# Substitutions in an antibody Fv against a DUF982 protein

The target is a DUF982 domain-containing protein from Rhizobiaceae: MPVDLWDRSVELMIDSQDHFRCVSNTREAFECLSTCWPTKNGKWFAVARKRCMQALEGEGDPAEAEAAFIKAAEEAGILRN

The starting Fv, numbered sequentially along each chain: VH: QVQLVQSGAEVKKPGSSVKVSCKASGGISDNLVISWVRQAPGQGLEWMGWINLFYGNTNYAQKFQGRVIITADESSNTAYMELNSLKSEDTAVYYCAKLILPGGSSSSYYNDDDIDIWGQGTMVTVSS VL: DIVLTQTPLSLPVSLGDQASISCRSSQSMGGFFATSLFHWYLQKPGQSPKLLIYKVSNRFSGVPDRFSGSGSGTDFTLKISRVEAEDLGVYFCSQNDDDFSETFGAGTKLELK

The predicted pose of the binder on its target:
Amino acid sequence: MPVDLWDRSVELMIDSQDHFRCVSNTREAFECLSTCWPTKNGKWFAVARKRCMQALEGEGDPAEAEAAFIKAAEEAGILRN
Amino acid sequence: QVQLVQSGAEVKKPGSSVKVSCKASGGISDNLVISWVRQAPGQGLEWMGWINLFYGNTNYAQKFQGRVIITADESSNTAYMELNSLKSEDTAVYYCAKLILPGGSSSSYYNDDDIDIWGQGTMVTVSS
Amino acid sequence: DIVLTQTPLSLPVSLGDQASISCRSSQSMGGFFATSLFHWYLQKPGQSPKLLIYKVSNRFSGVPDRFSGSGSGTDFTLKISRVEAEDLGVYFCSQNDDDFSETFGAGTKLELK
């Protein structure tokens, strides 16, 4: 059974108080994209949502979801290095 | 265990506004989405919108867009639903709820995968 | 917007009967969450609604095995194999969308004959 746990946590700077959020799996990533993302009009936002949904249905690779999520976070300007 | 406790019943005149509170307590995750659902007497359930309690993002049902404002106070773990320009048709019980979400609000990090929790409801009566 | 049509709206039963409630969605569930978007709730008199069946067929914690859910596409069914007094109330189907919005059916009142 594939494990939905990413190799490393992706850290996000979502609020203005310099707090960050760790995302460690595809389910957490999809929730963040759906309920706390700053904009919904980016290319990588759309790709990341699609890849996360595919992986959650067992039709995609969690590693591809993670990669797209990192690019979506960079695109949105919330990725913590 | 998460609990949702709402403010008390209200009687309002047409044209006024109401603001209902919903305080979350217990083992609260840092990604808690609270929905507002109302039920007119003898009628079904009507979803109004949701808020991410910690990040403030919202989504509103089209029917209520422009009349409902959902806000949160993270420091008190409290969500608020304000409904403006009240009409008699707005007489209902207003619930806040943590509804089951597709795809993973149930982050394994906080073990809240199977949470479905409703507040006790707040009766709002709109009458002249 | 999604519309859920429940049938019947009222279902009179005797205790021990089998009961069957249907819900039809105006839209097929989304392609990525084919089974994860559809749920059933029970509201007993004077209480808040409570989740009964989630993701089409999964019983929520504490729900007896006499409750079963099934369906696909736009057609979903809740069955109770042997109705007990505690099962009386109003049953609602619901469907999420992928933006976490929610739609409820109009409800089916399960009541004694």

All structures and outcomes here are computed predictions, untested by experiment.

## VL S36E

Does VL S36E make the Fv bind better or worse? Better; predicted binding improves. The CDR-L1 serine only grazes target E57, whereas glutamate forms a salt bridge with target R27, the likely source of the gain. This variant becomes the template, the best design so far, on which the next step builds.

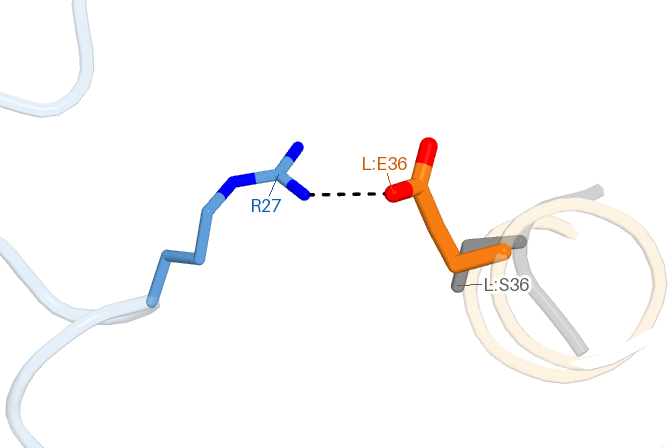
VL S36E by target R27, with the old binder overlaid on the new pose: old side chain gray, new orange, target blue. Only one of the repeated predictions is pictured each time, with dashes for its possible hydrogen bonds; the text counts only contacts that most of the models share.

## VH N57D and VL D98N

Are VH N57D and VL D98N likely to hurt the interaction? Yes, severely, and no reliable binding arrangement is predicted. In the template, VH N57 rests against target T35 and C36 and hydrogen-bonds to the W37 backbone, while VL D98 forms a salt bridge with target R49. One substitution removes a hydrogen-bond donor and the other a charge; either could be responsible. Neither is kept.

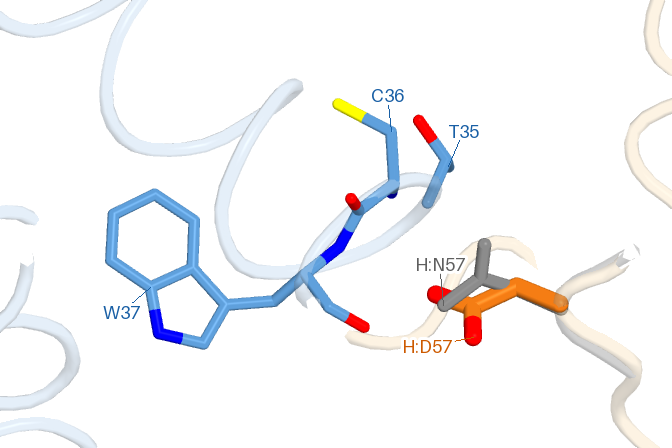
VH N57D, overlaid on the earlier pose, by target T35, C36 and W37.

## VH N52L and VL D98W

With VH N52L and VL D98W, would the complex be more or less stable? Less stable, by prediction. Leucine lies against target T35 and C36 but cannot replace asparagine's hydrogen bond to the T35 backbone. Tryptophan meets target F30 and M53 and bonds to S34 through its backbone, but gives up the R49 salt bridge. The new contacts apparently do not repay the losses, and the template stands.

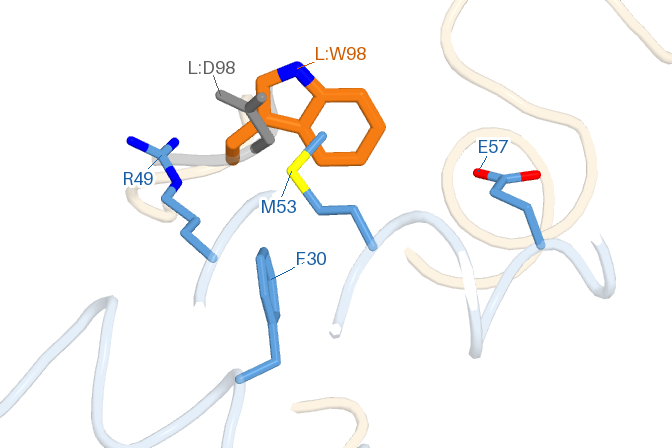
VL D98W among target F30, R49, M53 and E57.

## VH D30N and VH Y55H

Do VH D30N and VH Y55H strengthen or weaken binding? They are predicted to strengthen it. Histidine keeps tyrosine's packing against target I14 and C36 and adds hydrogen bonds to D15, R21 and the I14 backbone. Its ring nitrogens can donate and accept, which suits this mixed polar patch. VH N30 only brushes target D15 and R21, so the contacts point toward histidine, though this step cannot separate the two. Both enter the template.

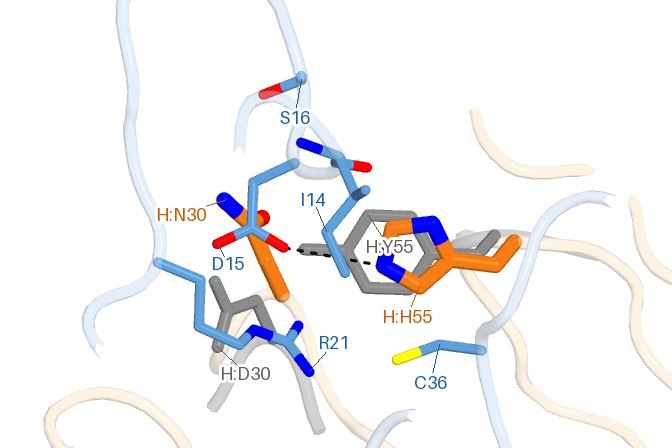
VH Y55H and VH D30N by target I14, D15, R21 and C36.

## VH H55F and VH Y109S

Should we expect harm from VH H55F with VH Y109S? Yes, a great deal; the Fv has no dependable predicted placement. Phenylalanine cannot make histidine's hydrogen bonds, a plausible cause. VH Y109 has no consistent target contact, but might support the shape of CDR-H3. The template is unchanged.

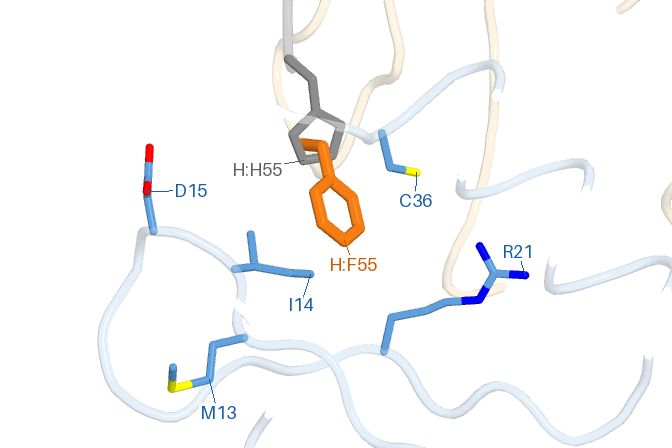
VH H55F by target I14, D15, R21 and C36.

## VH H55Y and VH I115L

What do VH H55Y and VH I115L do to the stability of the complex? Predicted stability falls. Tyrosine still sits against target I14 and C36, but histidine's hydrogen bonds disappear. Neither residue at VH 115 steadily touches the target, which strengthens the case for histidine without proving it. Both substitutions are dropped.

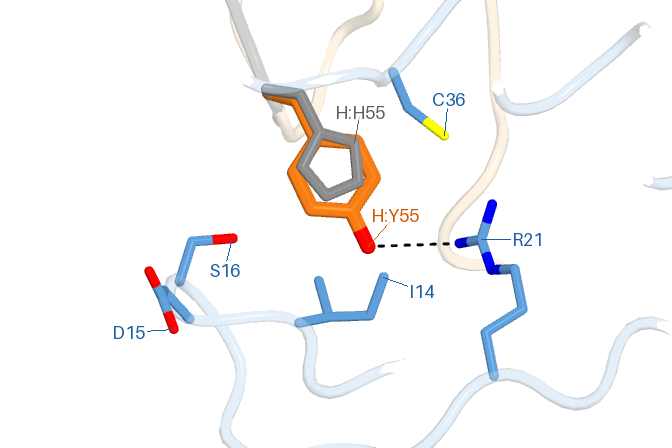
VH H55Y by target I14, D15, R21 and C36.

## VH L101M and VH S107G

Would a variant with VH L101M and VH S107G bind better or worse? Worse; predicted binding drops. Methionine leans on target E31 as leucine does, and VH 107 has no lasting contact either way. The VL G30 backbone loses its hydrogen bond to target E57, but the local contacts offer no explanation. We keep the template.

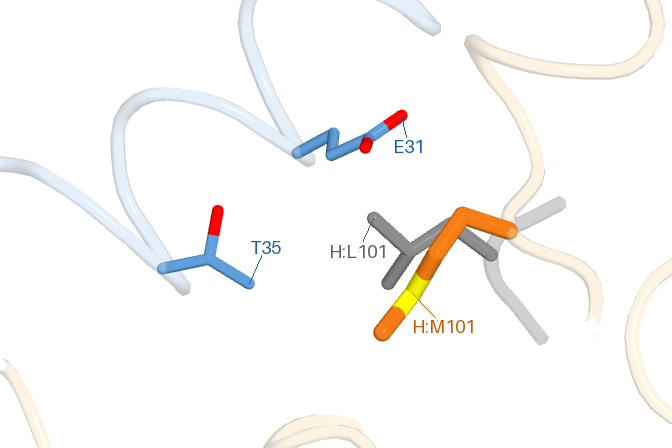
VH L101M by target E31 and T35.

## VH N31D and VL F100S

Do VH N31D and VL F100S damage the interaction? Very much so in the prediction, which yields no trustworthy complex. VH N31 hydrogen-bonds to target E31, so aspartate would bring like charges together. VL F100 covers target F30, S34 and T35, a surface serine is probably too small to fill. Either could explain the result, and neither is retained.

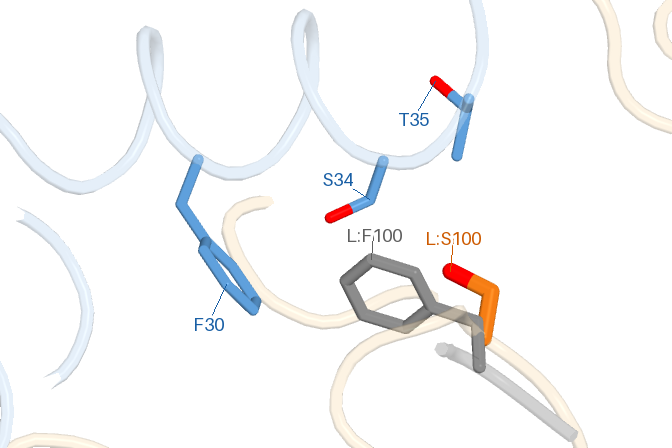
VL F100S, overlaid on the earlier pose, by target F30, S34 and T35.

## VH H55Y and VL G30H

Is the complex more or less stable with VH H55Y and VL G30H? Far less stable, as modelled. Of the hydrogen bonds from VH H55, tyrosine keeps only the one to target D15. In CDR-L1, the new histidine merely skims target L56 and E57, and the backbone bonds from VL 30 and 31 to target E57 vanish. Losses on both chains may add up. The template stays.

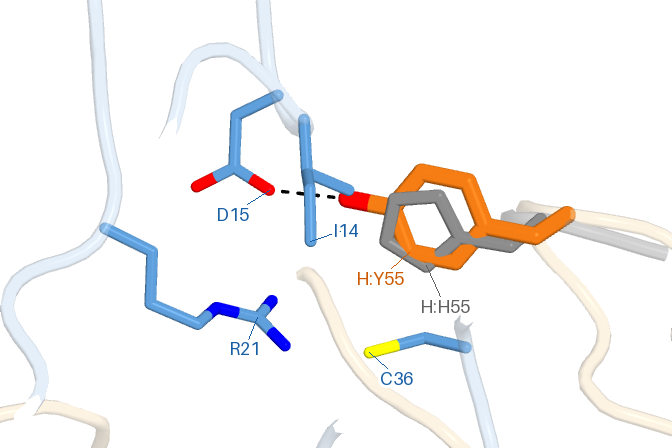
VH H55Y by target I14, D15, R21 and C36.

## VH W50V and VL G30Y

How does binding fare with VH W50V and VL G30Y? It is predicted to be far worse, with no credible docked arrangement. Valine probably cannot reach target T35 as tryptophan does. Tyrosine may disturb the loop shape that lets the VL G30 backbone bond to target E57. We cannot divide the blame, and both are discarded.

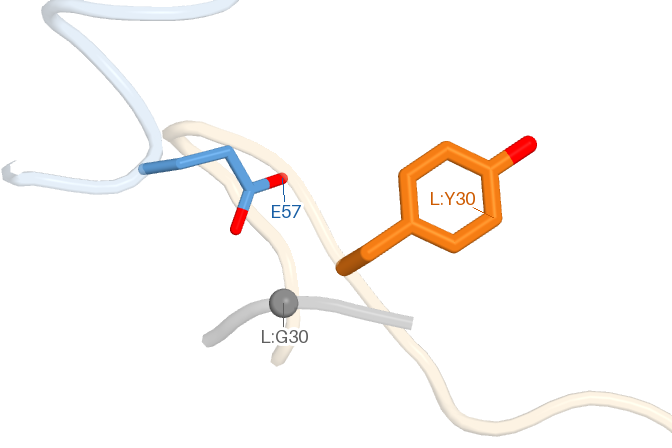
VL G30Y, overlaid on the earlier pose, by target E57.

## VH S108I and VL F32Y

Is the interaction likely to suffer from VH S108I and VL F32Y? Yes, it is expected to weaken. Tyrosine preserves phenylalanine's packing against target R27 and L56 and gains a backbone-to-backbone bond with L56. However, VL G30 and G31 lose their bonds to target E57, and VH L101 leaves target E31. VH 108 has no stable contact before or after. The rearrangement seems to cost more than it brings, so the template holds.

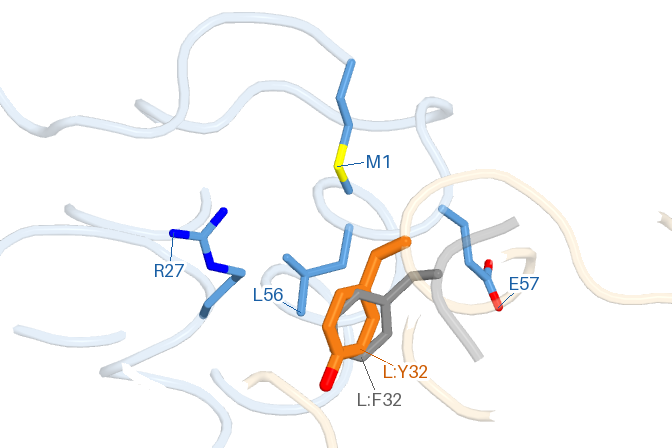
VL F32Y by target M1, R27, L56 and E57.

## VH G103A and VL G30S

If VH G103A and VL G30S go in, is the complex more or less stable? More stable, by prediction. Where glycine hardly reaches the target helix, VH A103 nestles against target R27 and E28 and bonds to E31 through its backbone. Its methyl group plausibly fills a small gap. CDR-L1 meanwhile trades backbone bonds to target E57 for contacts with target L56, through the VL F32 backbone and VL F33 packing. Either substitution may contribute, and both join the template.

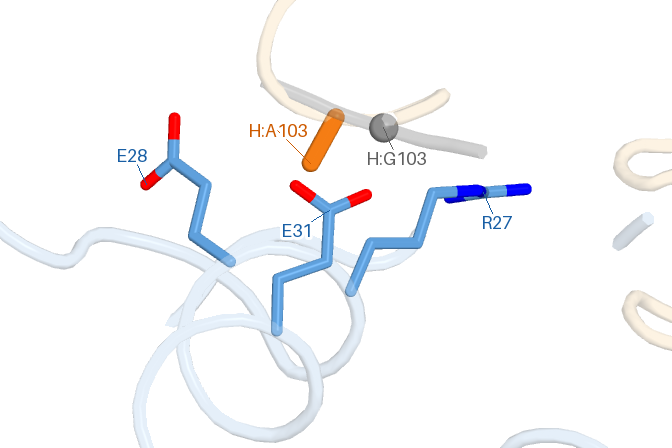
VH G103A by target R27, E28 and E31.

## VL G31K and VL D98Y

Is binding better or worse with VL G31K and VL D98Y? Much worse, the prediction says. Lysine only grazes target E57 and forms no salt bridge. Tyrosine stays against target M53 but lacks aspartate's backbone bond to R49. VH also loses packing against target R21, E28 and E31, suggesting a disturbance across the interface. Neither is carried forward.

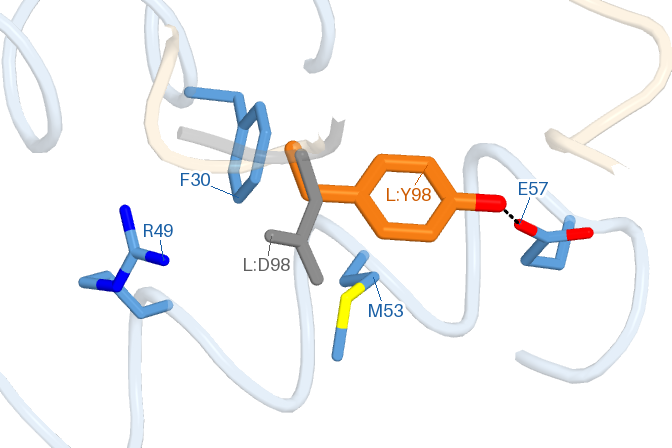
VL D98Y among target F30, R49, M53 and E57.

## VH F54M and VL F32K

Would VH F54M and VL F32K hurt the interaction? Yes, the predicted loss is large. Methionine gains a contact with target D15 that VH F54 lacks. Lysine, however, settles against target E57, abandoning the packing of VL F32 against target R27 and L56 and its backbone bond to L56. Losing that ring is the likelier cause, though it is not isolated. The template remains.

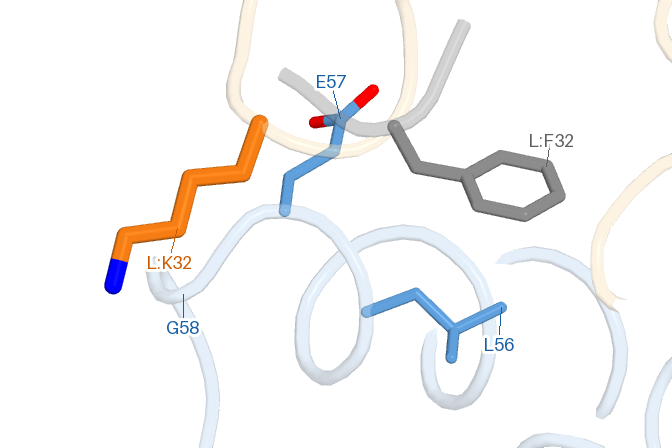
VL F32K by target L56, E57 and G58, with the old binder overlaid on the new pose.

## VL G31K and VL F32K

Do VL G31K and VL F32K stabilize or destabilize the complex? They are predicted to destabilize it greatly. VL K31 lies against target E57, but neither lysine forms a salt bridge, and the hold of VL F32 on target R27 and L56 is lost again. A nearby acid apparently does not suffice to make lysine useful. Both are set aside.

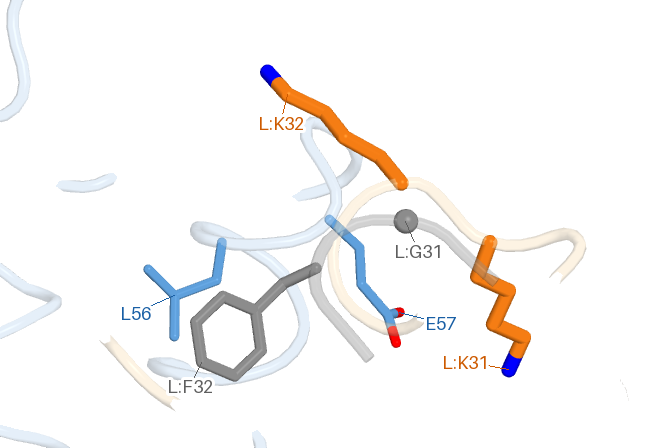
VL F32K and VL G31K by target L56 and E57, with the old binder overlaid on the new pose.

## VL D98Y

Does VL D98Y alone bind better or worse than the template? Worse; predicted binding drops, and it is not kept. The backbone bond to target R49 and packing against M53 survive, but VH L101 and A103 lose packing against target E31 and E28, respectively. Added bulk or the missing negative charge near target R49 may be responsible. Since the drop is larger when VL G31K is also present, that lysine probably does harm of its own.

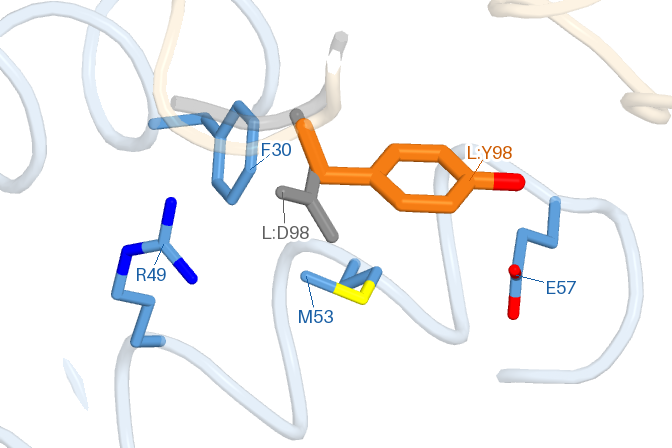
VL D98Y among target F30, R49, M53 and E57.

## What this target wants

The best design carries VH D30N, Y55H and G103A with VL G30S and S36E, and is predicted to bind far better than the start, with a confidently modelled interface: VH: QVQLVQSGAEVKKPGSSVKVSCKASGGISNNLVISWVRQAPGQGLEWMGWINLFHGNTNYAQKFQGRVIITADESSNTAYMELNSLKSEDTAVYYCAKLILPAGSSSSYYNDDDIDIWGQGTMVTVSS VL: DIVLTQTPLSLPVSLGDQASISCRSSQSMSGFFATELFHWYLQKPGQSPKLLIYKVSNRFSGVPDRFSGSGSGTDFTLKISRVEAEDLGVYFCSQNDDDFSETFGAGTKLELK

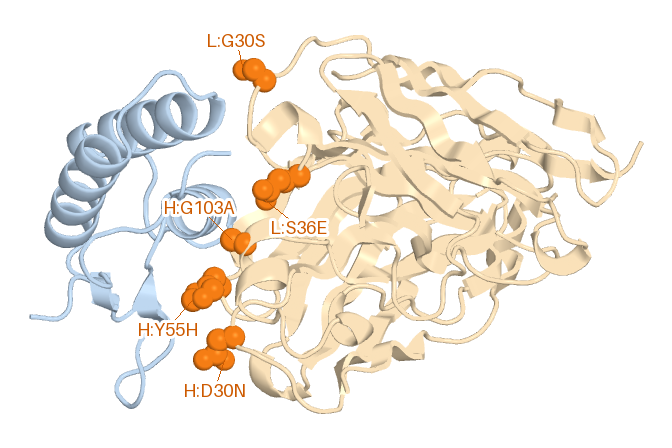
The final complex, target pale blue and binder pale orange, with side chains that differ from the start as orange spheres.

The predictions favor precise hydrogen bonding from CDR-H2: VH H55 toward target D15 and R21, and VH N52 and N57 toward the backbone of target T35 and W37. Nearby, neutral VH N30 and N31 engage target R21. Along the target helix, they favor an acid at VL 36 to pair with target R27, the only gain traced to a single substitution. Small VH A103 and aliphatic VH L101 fit against the same helix.

Aromatic rings supply much of the modelled packing: VH W50 on target T35, VL F32 on target R27 and L56, and VL F33 and F100 around target F30. Aspartate is preferred at VL 98, near target R49, and small residues at VL 30 and 31.

The predictions disfavor lysine at VL 31 or 32, large rings at VL 30 or 98, shrinking VH W50 or VL F100, and stripping hydrogen-bonding groups from CDR-H2. Most of these preferences come from paired substitutions, so each position's share remains an inference.